Side-chain swaps in a minibinder against a Desulfovibrionales cytoplasmic protein

Target, a cytoplasmic protein from Desulfovibrionales (possibly a single domain): MSKTALFAFNGEPMCFMHVLLNAWDLHERGETVRVVVEGKATALLPELVNETHFMHALYAKVVDAGLLAGACRACSGKMGVLGAVRANNIPLLDEMQGHPAVGMYQDAGYRVLMM

Starting binder: MSEEAREEYRRFLAFEAPYLQRVFRNKGEAVGREALAAFVESFARAMGGLTEEDKDELFDEGMEYLRRNP

Backbone model:
């Protein structure tokens, strides 16, 4: 069974849109999928929990299916969204000096895509 | 507006339709229309380059979709 980790780094909504679309598509194909949110993409998280945001429903499906690994703790702090991330029970990832580690996913057999 | 953007709009509208339809049912027409407008606005902001006419067209398409799939 294929395993894919999608690292969402870019803060542009269109870039994150494709992360969600691909996460859901790979999941529907039967792959193990993890979405890791870091960089400026962490700033999108408070907007994505808003039910009127156009990506909300897809984001919620990704979360409900267990595909969201979490958000970078250091980046969430830098972007000023740490409180919102905690309030929405989004896991904080910090295994590599406060950041999620690509190497951890590679060691676990994931194909890693940086988006 | 490009055909690709309109196809993406329809995809995300289908994802959000159950929520939007609940707003219309539970909070009435005016609040439902405001929710759809917010949906269209966030989409337009993400795509970039959409005119007010484009957003009006997307809003009208959204209303039609929601009426057909209550």
């Amino acid at each position: 069974m294929s395993k894919t980790a999608l690292f969402a780094f870019n803060g542009e909504p269109m870039c994150f849109m494709h992360v969600l679309l691909n996460a859901w598509d790979l999941h529907e194909r039967g792959e193990t999928v993890r979405v890791v949110v870091e960089g400026k993409a962490t700033a999108l998280l408070p907007e994505l929990v808003n039910e009127t945001h156009f990506m909300h429903a897809l984001y919620a499906k990704v979360v409900d299916a267990g595909l969201l690994a979490g958000a970078c703790r250091a980046c969430s702090g830098k972007m000023g969204v740490l409180g919102a991330v905690r309030a929405n029970n989004i896991p904080l990832l910090d295994e590599m000096q406060g950041h999620p580690a690509v190497g951890m996913y590679q060691d676990a057999g994931y194909r890693v895509l940086m988006m | 507006m490009s055909e690709e953007a309109r196809e993406e709009y329809r995809r995300f509208l289908a994802f959000e339709a159950p929520y939007l339809q609940r707003v219309f049912r539970n909070k009435g027409e005016a609040v439902g229309r405001e929710a759809l407008a917010a949906f269209v606005e966030s989409f337009a902001r993400a795509m970039g380059g959409l005119t007010e006419e484009d957003k009006d067209e997307l809003f009208d398409e959204g209303m039609e979709y929601l009426r057909r799939n209550p």

All structures and binding outcomes here are computed predictions, and none comes from an experiment.

1. Problem: The starting binder is the first template, the best design so far. In its second helix, Ala35 grazes target Thr52 and Ala38 rests against it. What do Ala35Leu and Ala38Val do? Solution: Predicted affinity decreases sharply, and the candidate has no reliable placement. Extra bulk may crowd this target loop, though either swap could be responsible.

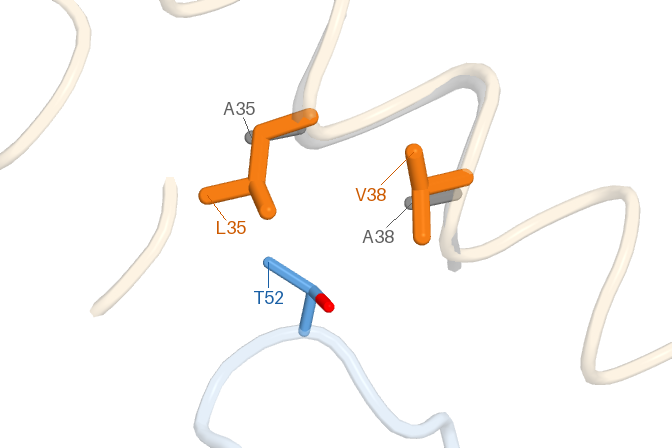
Ala35Leu and Ala38Val overlaid on the template's pose near Thr52, with old side chains gray, new ones orange and target residues blue. In every panel, a dashed line is a polar contact in that particular model; the text goes by what most predictions agree on, which may be fewer bonds.

2. Problem: Binder Arg11, in the first helix, brushes target Leu21, while Ala46, in the second, sits against target Pro13 and Phe54. How do Arg11Trp and Ala46Glu fare? Solution: Computed binding goes far down, leaving no trustworthy pose. A charged glutamate may suit that nonpolar patch poorly, but the tryptophan could also contribute.

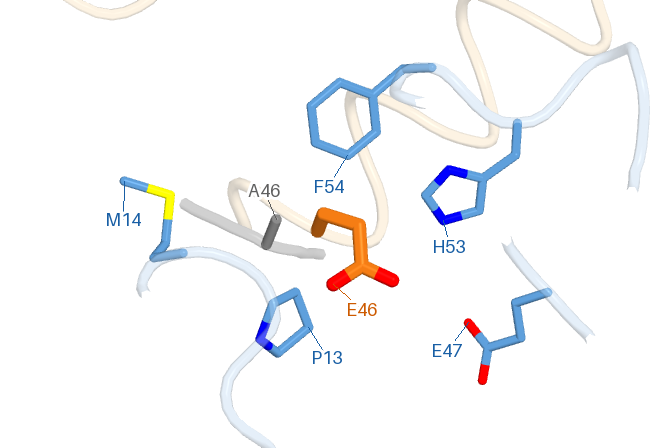
Ala46Glu near target Pro13, His53 and Phe54.

3. Problem: Glu4, early in the binder's first helix, has no steady target contact. What follows from Glu4Tyr? Solution: The candidate is predicted to bind more tightly and becomes the template. Tyr4 lies against target Met14 and hydrogen-bonds to target His18. A long aromatic side chain with a polar tip apparently suits these neighbors.

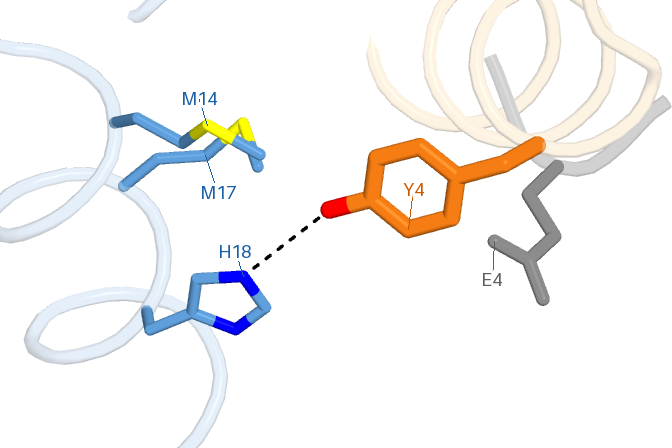
Glu4Tyr beside target Met14, Met17 and His18.

4. Problem: In the first helix, binder Glu16 touches target Ala57 and hydrogen-bonds to its backbone. Arg45, in the second, has no lasting target contact. What about Glu16Asp with Arg45Asp? Solution: The pair is far inferior by the score. Asp16 keeps the Ala57 contacts and Asp45 adds none, but binder Tyr4 loses its bond to target His18, and binder Phe15 leaves target Lys61. The added negative charge or aspartate's poor fit in helices might be responsible.

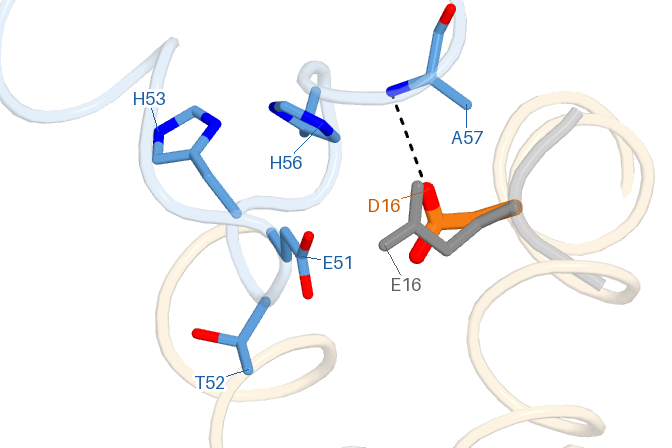
Glu16Asp near target His56 and Ala57.

5. Problem: Binder Phe39, in the second helix, leans on target Phe54 and makes a backbone-to-backbone hydrogen bond with target Thr52. How does Phe39Trp compare? Solution: It comes out far behind in the prediction. Trp39 still touches Phe54 and bonds to its backbone, but the Thr52 bond disappears. The binder gains contacts with target Leu21, Trp24 and Glu51, while losing Tyr4's bond to target His18 and Met47's contact with target Met17. The larger ring seems to shift the whole fit.

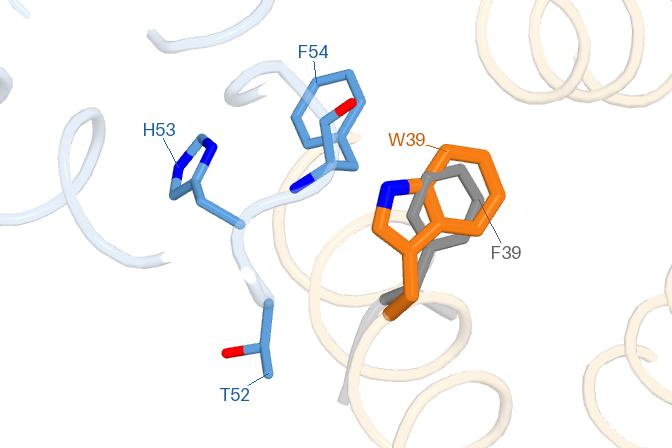
Phe39Trp beside target Thr52, His53 and Phe54.

6. Problem: Binder Phe15, in the first helix, lies against target Leu58 and Lys61, and Phe39 meets target Thr52 and Phe54. What happens with Phe15Gly and Phe39Glu? Solution: Predicted affinity decreases steeply, and no dependable complex emerges. Removing both rings probably costs nonpolar contact, and glycine may also loosen the helix.

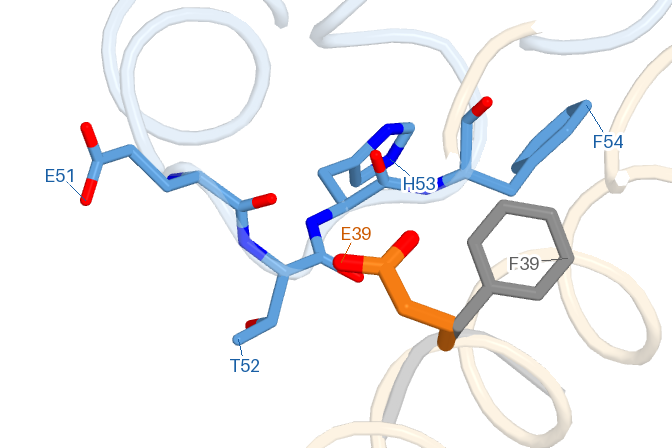
Phe39Glu overlaid on the template's pose near target Thr52 and Phe54.

7. Problem: Binder Glu16 bonds to the backbone of target Ala57, and Ala46 nestles against target Pro13 and Phe54. Where do Glu16Lys and Ala46Asn lead? Solution: The candidate is predicted to bind more weakly. Lys16 still touches Ala57 but bonds to the backbone of target Glu51 instead, and Asn46 keeps alanine's partners. Despite new binder contacts with target Trp24 and Phe54, Phe39's bond to target Thr52 is lost, which may contribute.

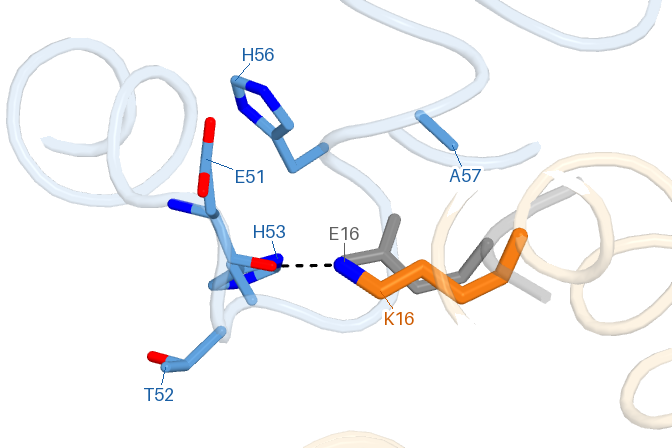
Glu16Lys near target Glu51 and Ala57.

8. Problem: Binder Ser42, in the second helix, touches target His53 and hydrogen-bonds to the backbone of target Phe54. What is the effect of Ser42Trp? Solution: Computed binding goes down drastically, and the binder's position becomes uncertain. Tryptophan lacks serine's hydroxyl and is probably too large for a site so near the loop's backbone.

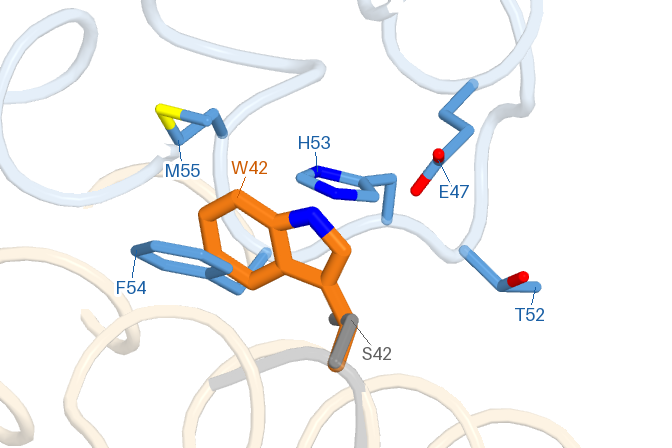
Ser42Trp overlaid on the template's pose near target His53 and Phe54.

9. Problem: Binder Glu16 hydrogen-bonds to target Ala57, and Phe39 to target Thr52. How do Glu16Val and Phe39Tyr perform? Solution: By the score, they are much inferior. Val16 still touches Ala57 and Tyr39 still meets target Phe54, but both hydrogen bonds vanish. Those losses may outweigh the binder's added contacts with target Leu21, Trp24 and Phe54.

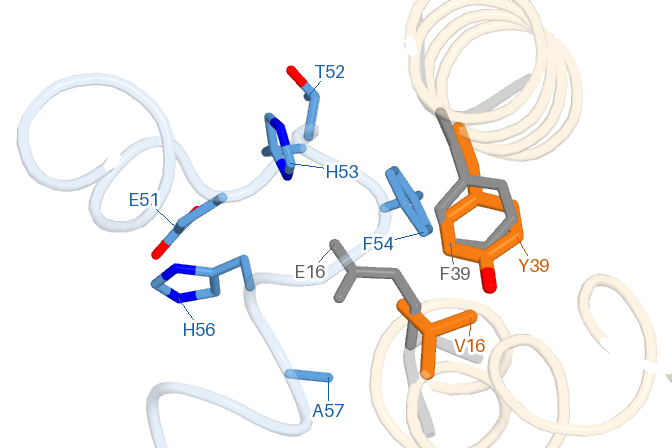
Glu16Val and Phe39Tyr near target Thr52, Phe54 and Ala57.

10. Problem: Binder Glu16 rests on target Ala57, and Phe39 on target Phe54. What results from Glu16Trp with Phe39Val? Solution: The candidate lands far behind in the prediction, without a credible pose. Tryptophan could crowd the target while valine leaves a gap beside Phe54, but their effects cannot be separated.

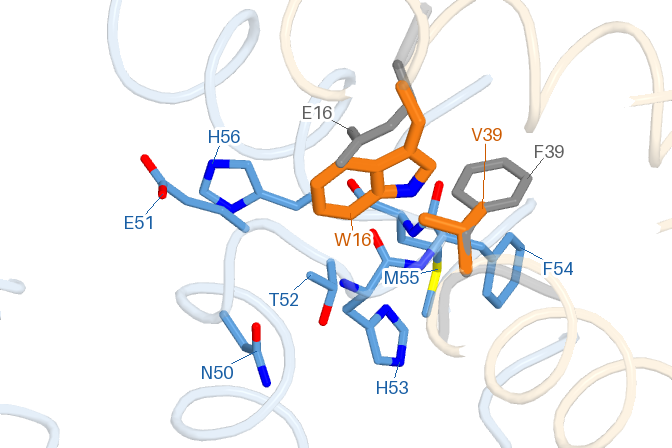
Glu16Trp and Phe39Val overlaid on the template's pose near target Glu51, Thr52 and Phe54.

11. Problem: Binder Tyr4 engages target Met14 and His18, while Ser42 engages target His53 and Phe54. What do Tyr4His and Ser42Ile bring? Solution: Binding is predicted to be much weaker, with no settled placement. Histidine has a shorter reach than tyrosine, and isoleucine, like tryptophan earlier, replaces serine's hydroxyl with bulk. Either could matter.

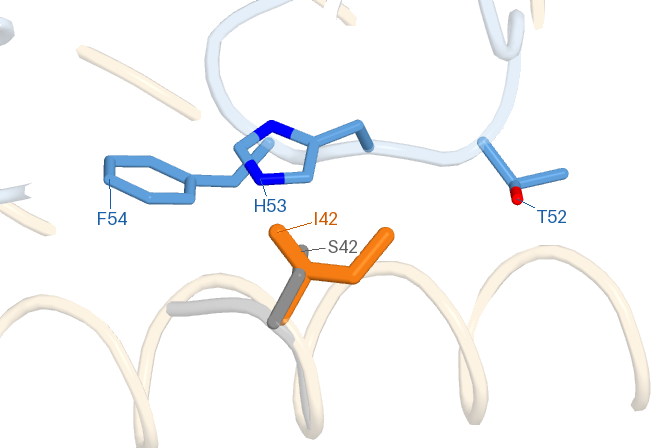
Ser42Ile overlaid on the template's pose near target Thr52, His53 and Phe54.

12. Problem: Binder Arg11 only skims target Leu21, and Pro70, at the chain's end, has no steady target contact. How do Arg11Ile and Pro70Ser fare? Solution: Predicted affinity increases, and both swaps enter the template. Ile11 also just skims Leu21, and Ser70 makes no lasting contact. Elsewhere, binder Phe15 gains target Trp24, and binder Tyr19 hydrogen-bonds to target Glu51. A subtle repositioning may help, though the swapped residues' own contacts do not explain the gain.

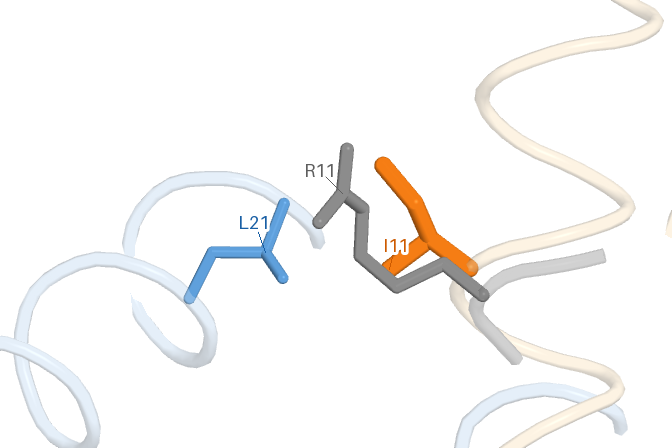
Arg11Ile beside target Leu21.

13. Problem: Binder Phe12, in the first helix, fills a nonpolar patch of target Met17, Leu21, Phe54, Met55 and Leu58. Glu16 still bonds to target Ala57. What comes of Phe12Met and Glu16Ser? Solution: Computed binding goes up, making this the template. Met12 keeps the patch except Leu21, which binder Phe15 picks up, and Ser16 only grazes Phe54 and Ala57. Binder Glu8 gains a bond to target His18, while Tyr4 leaves target Met14 and Tyr19 loses its bond to target Glu51. Flexible methionine and small serine may let the helix settle better, though neither is tested alone.

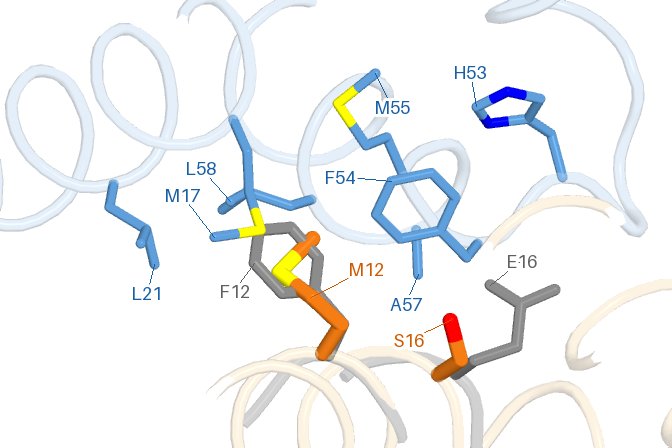
Phe12Met and Glu16Ser among target Met17, Leu21, Phe54, Met55, Ala57 and Leu58.

14. Problem: Binder Ser16 lightly touches target Phe54 and Ala57. What does Ser16Val change? Solution: The candidate is inferior by the score. Val16 sits more firmly on Ala57 and binder Ile11 reaches target Met17, but binder Phe39 loses its bond to target Thr52. That bond also vanished in candidate 9, so branched valine may disturb the fit against the loop.

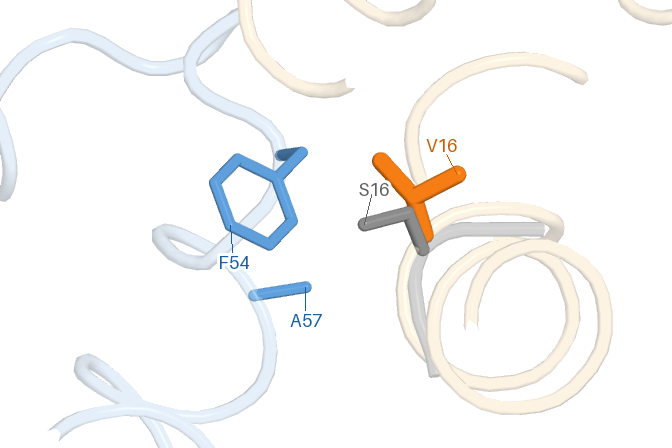
Ser16Val beside target Phe54 and Ala57.

15. Problem: Asn26, in the binder's first helix, has no steady target contact. What about Asn26Arg? Solution: Predicted affinity is essentially unchanged, and the template stays. Arg26 finds no steady partner either, probably being too distant. Binder Glu8 loses its bond to target His18 at little apparent cost.

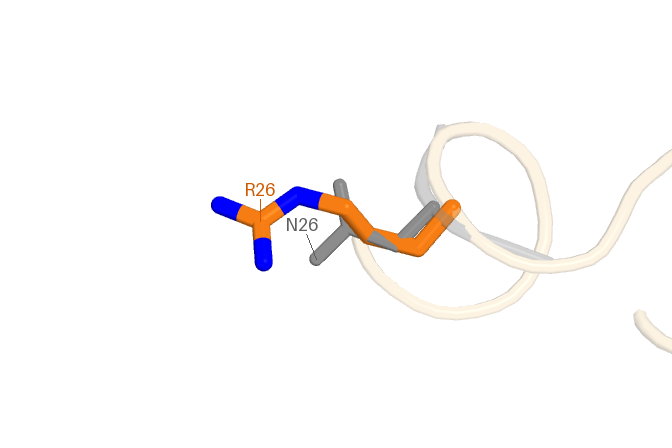
Asn26Arg, with no target residue close enough to draw.

16. Problem: Binder Glu8, in the first helix, lies against target Met14 and Met17 and bonds to His18. Ala38 touches target Thr52. How do Glu8Ala and Ala38Arg compare? Solution: The pair comes out ahead in the prediction and is kept. Ala8 merely brushes the methionines, Arg38 maintains the Thr52 contact, and binder Tyr4 regains Met14. Alanine may make room for tyrosine, and arginine may suit the acidic neighborhood of target Glu51, but the credit cannot be divided.

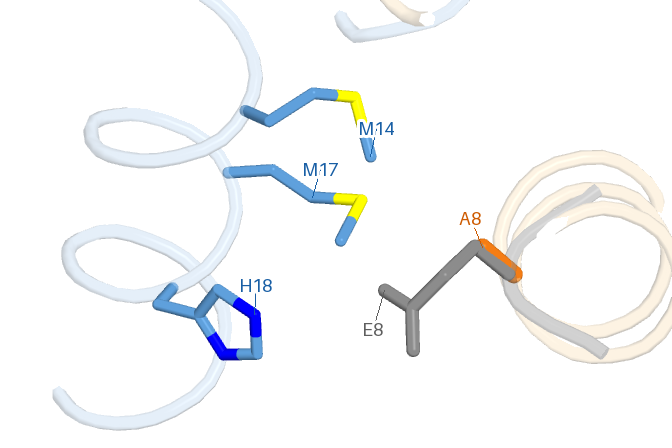
Glu8Ala beside target Met14, Met17 and His18.

Candidate 16 is the best overall, carrying Glu4Tyr, Glu8Ala, Arg11Ile, Phe12Met, Glu16Ser, Ala38Arg and Pro70Ser. It is predicted to bind far more tightly than the starting binder, with a confidently modelled interface.

Final binder: MSEYAREAYRIMLAFSAPYLQRVFRNKGEAVGREALARFVESFARAMGGLTEEDKDELFDEGMEYLRRNS

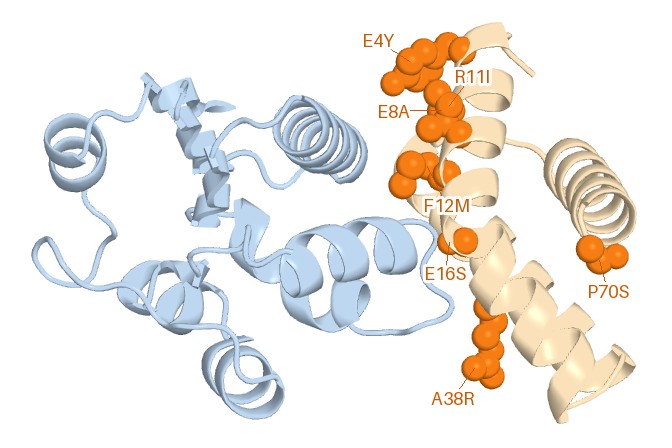
The final complex, with the target pale blue, the binder pale orange and side chains that differ from the start as orange spheres.

The predictions favor nonpolar coverage of the target's helices. In the binder's first helix, that means tyrosine at 4 for target Met14 and His18, methionine at 12 for target Met17, Phe54, Met55 and Leu58, and phenylalanine at 15 for target Trp24, Leu58 and Lys61. Binder Tyr19 adds contact with target Glu51. Small residues at binder positions 8 and 16 accompany gains, although only in paired swaps.

In the binder's second helix, the predictions favor surrounding target Phe54 with Phe39, Phe43 and Ala46, while preserving the hydrogen bonds from Phe39 to the target's Thr52 backbone and from Ser42 to its Phe54 backbone. Binder Arg38 and Met47 flank these, touching target Thr52 and Met14 respectively. Single swaps argue against tryptophan at binder positions 39 and 42 and valine at 16. Paired swaps suggest, less firmly, avoiding other replacements for Phe39, the loss of Phe15, and larger polar residues at 46.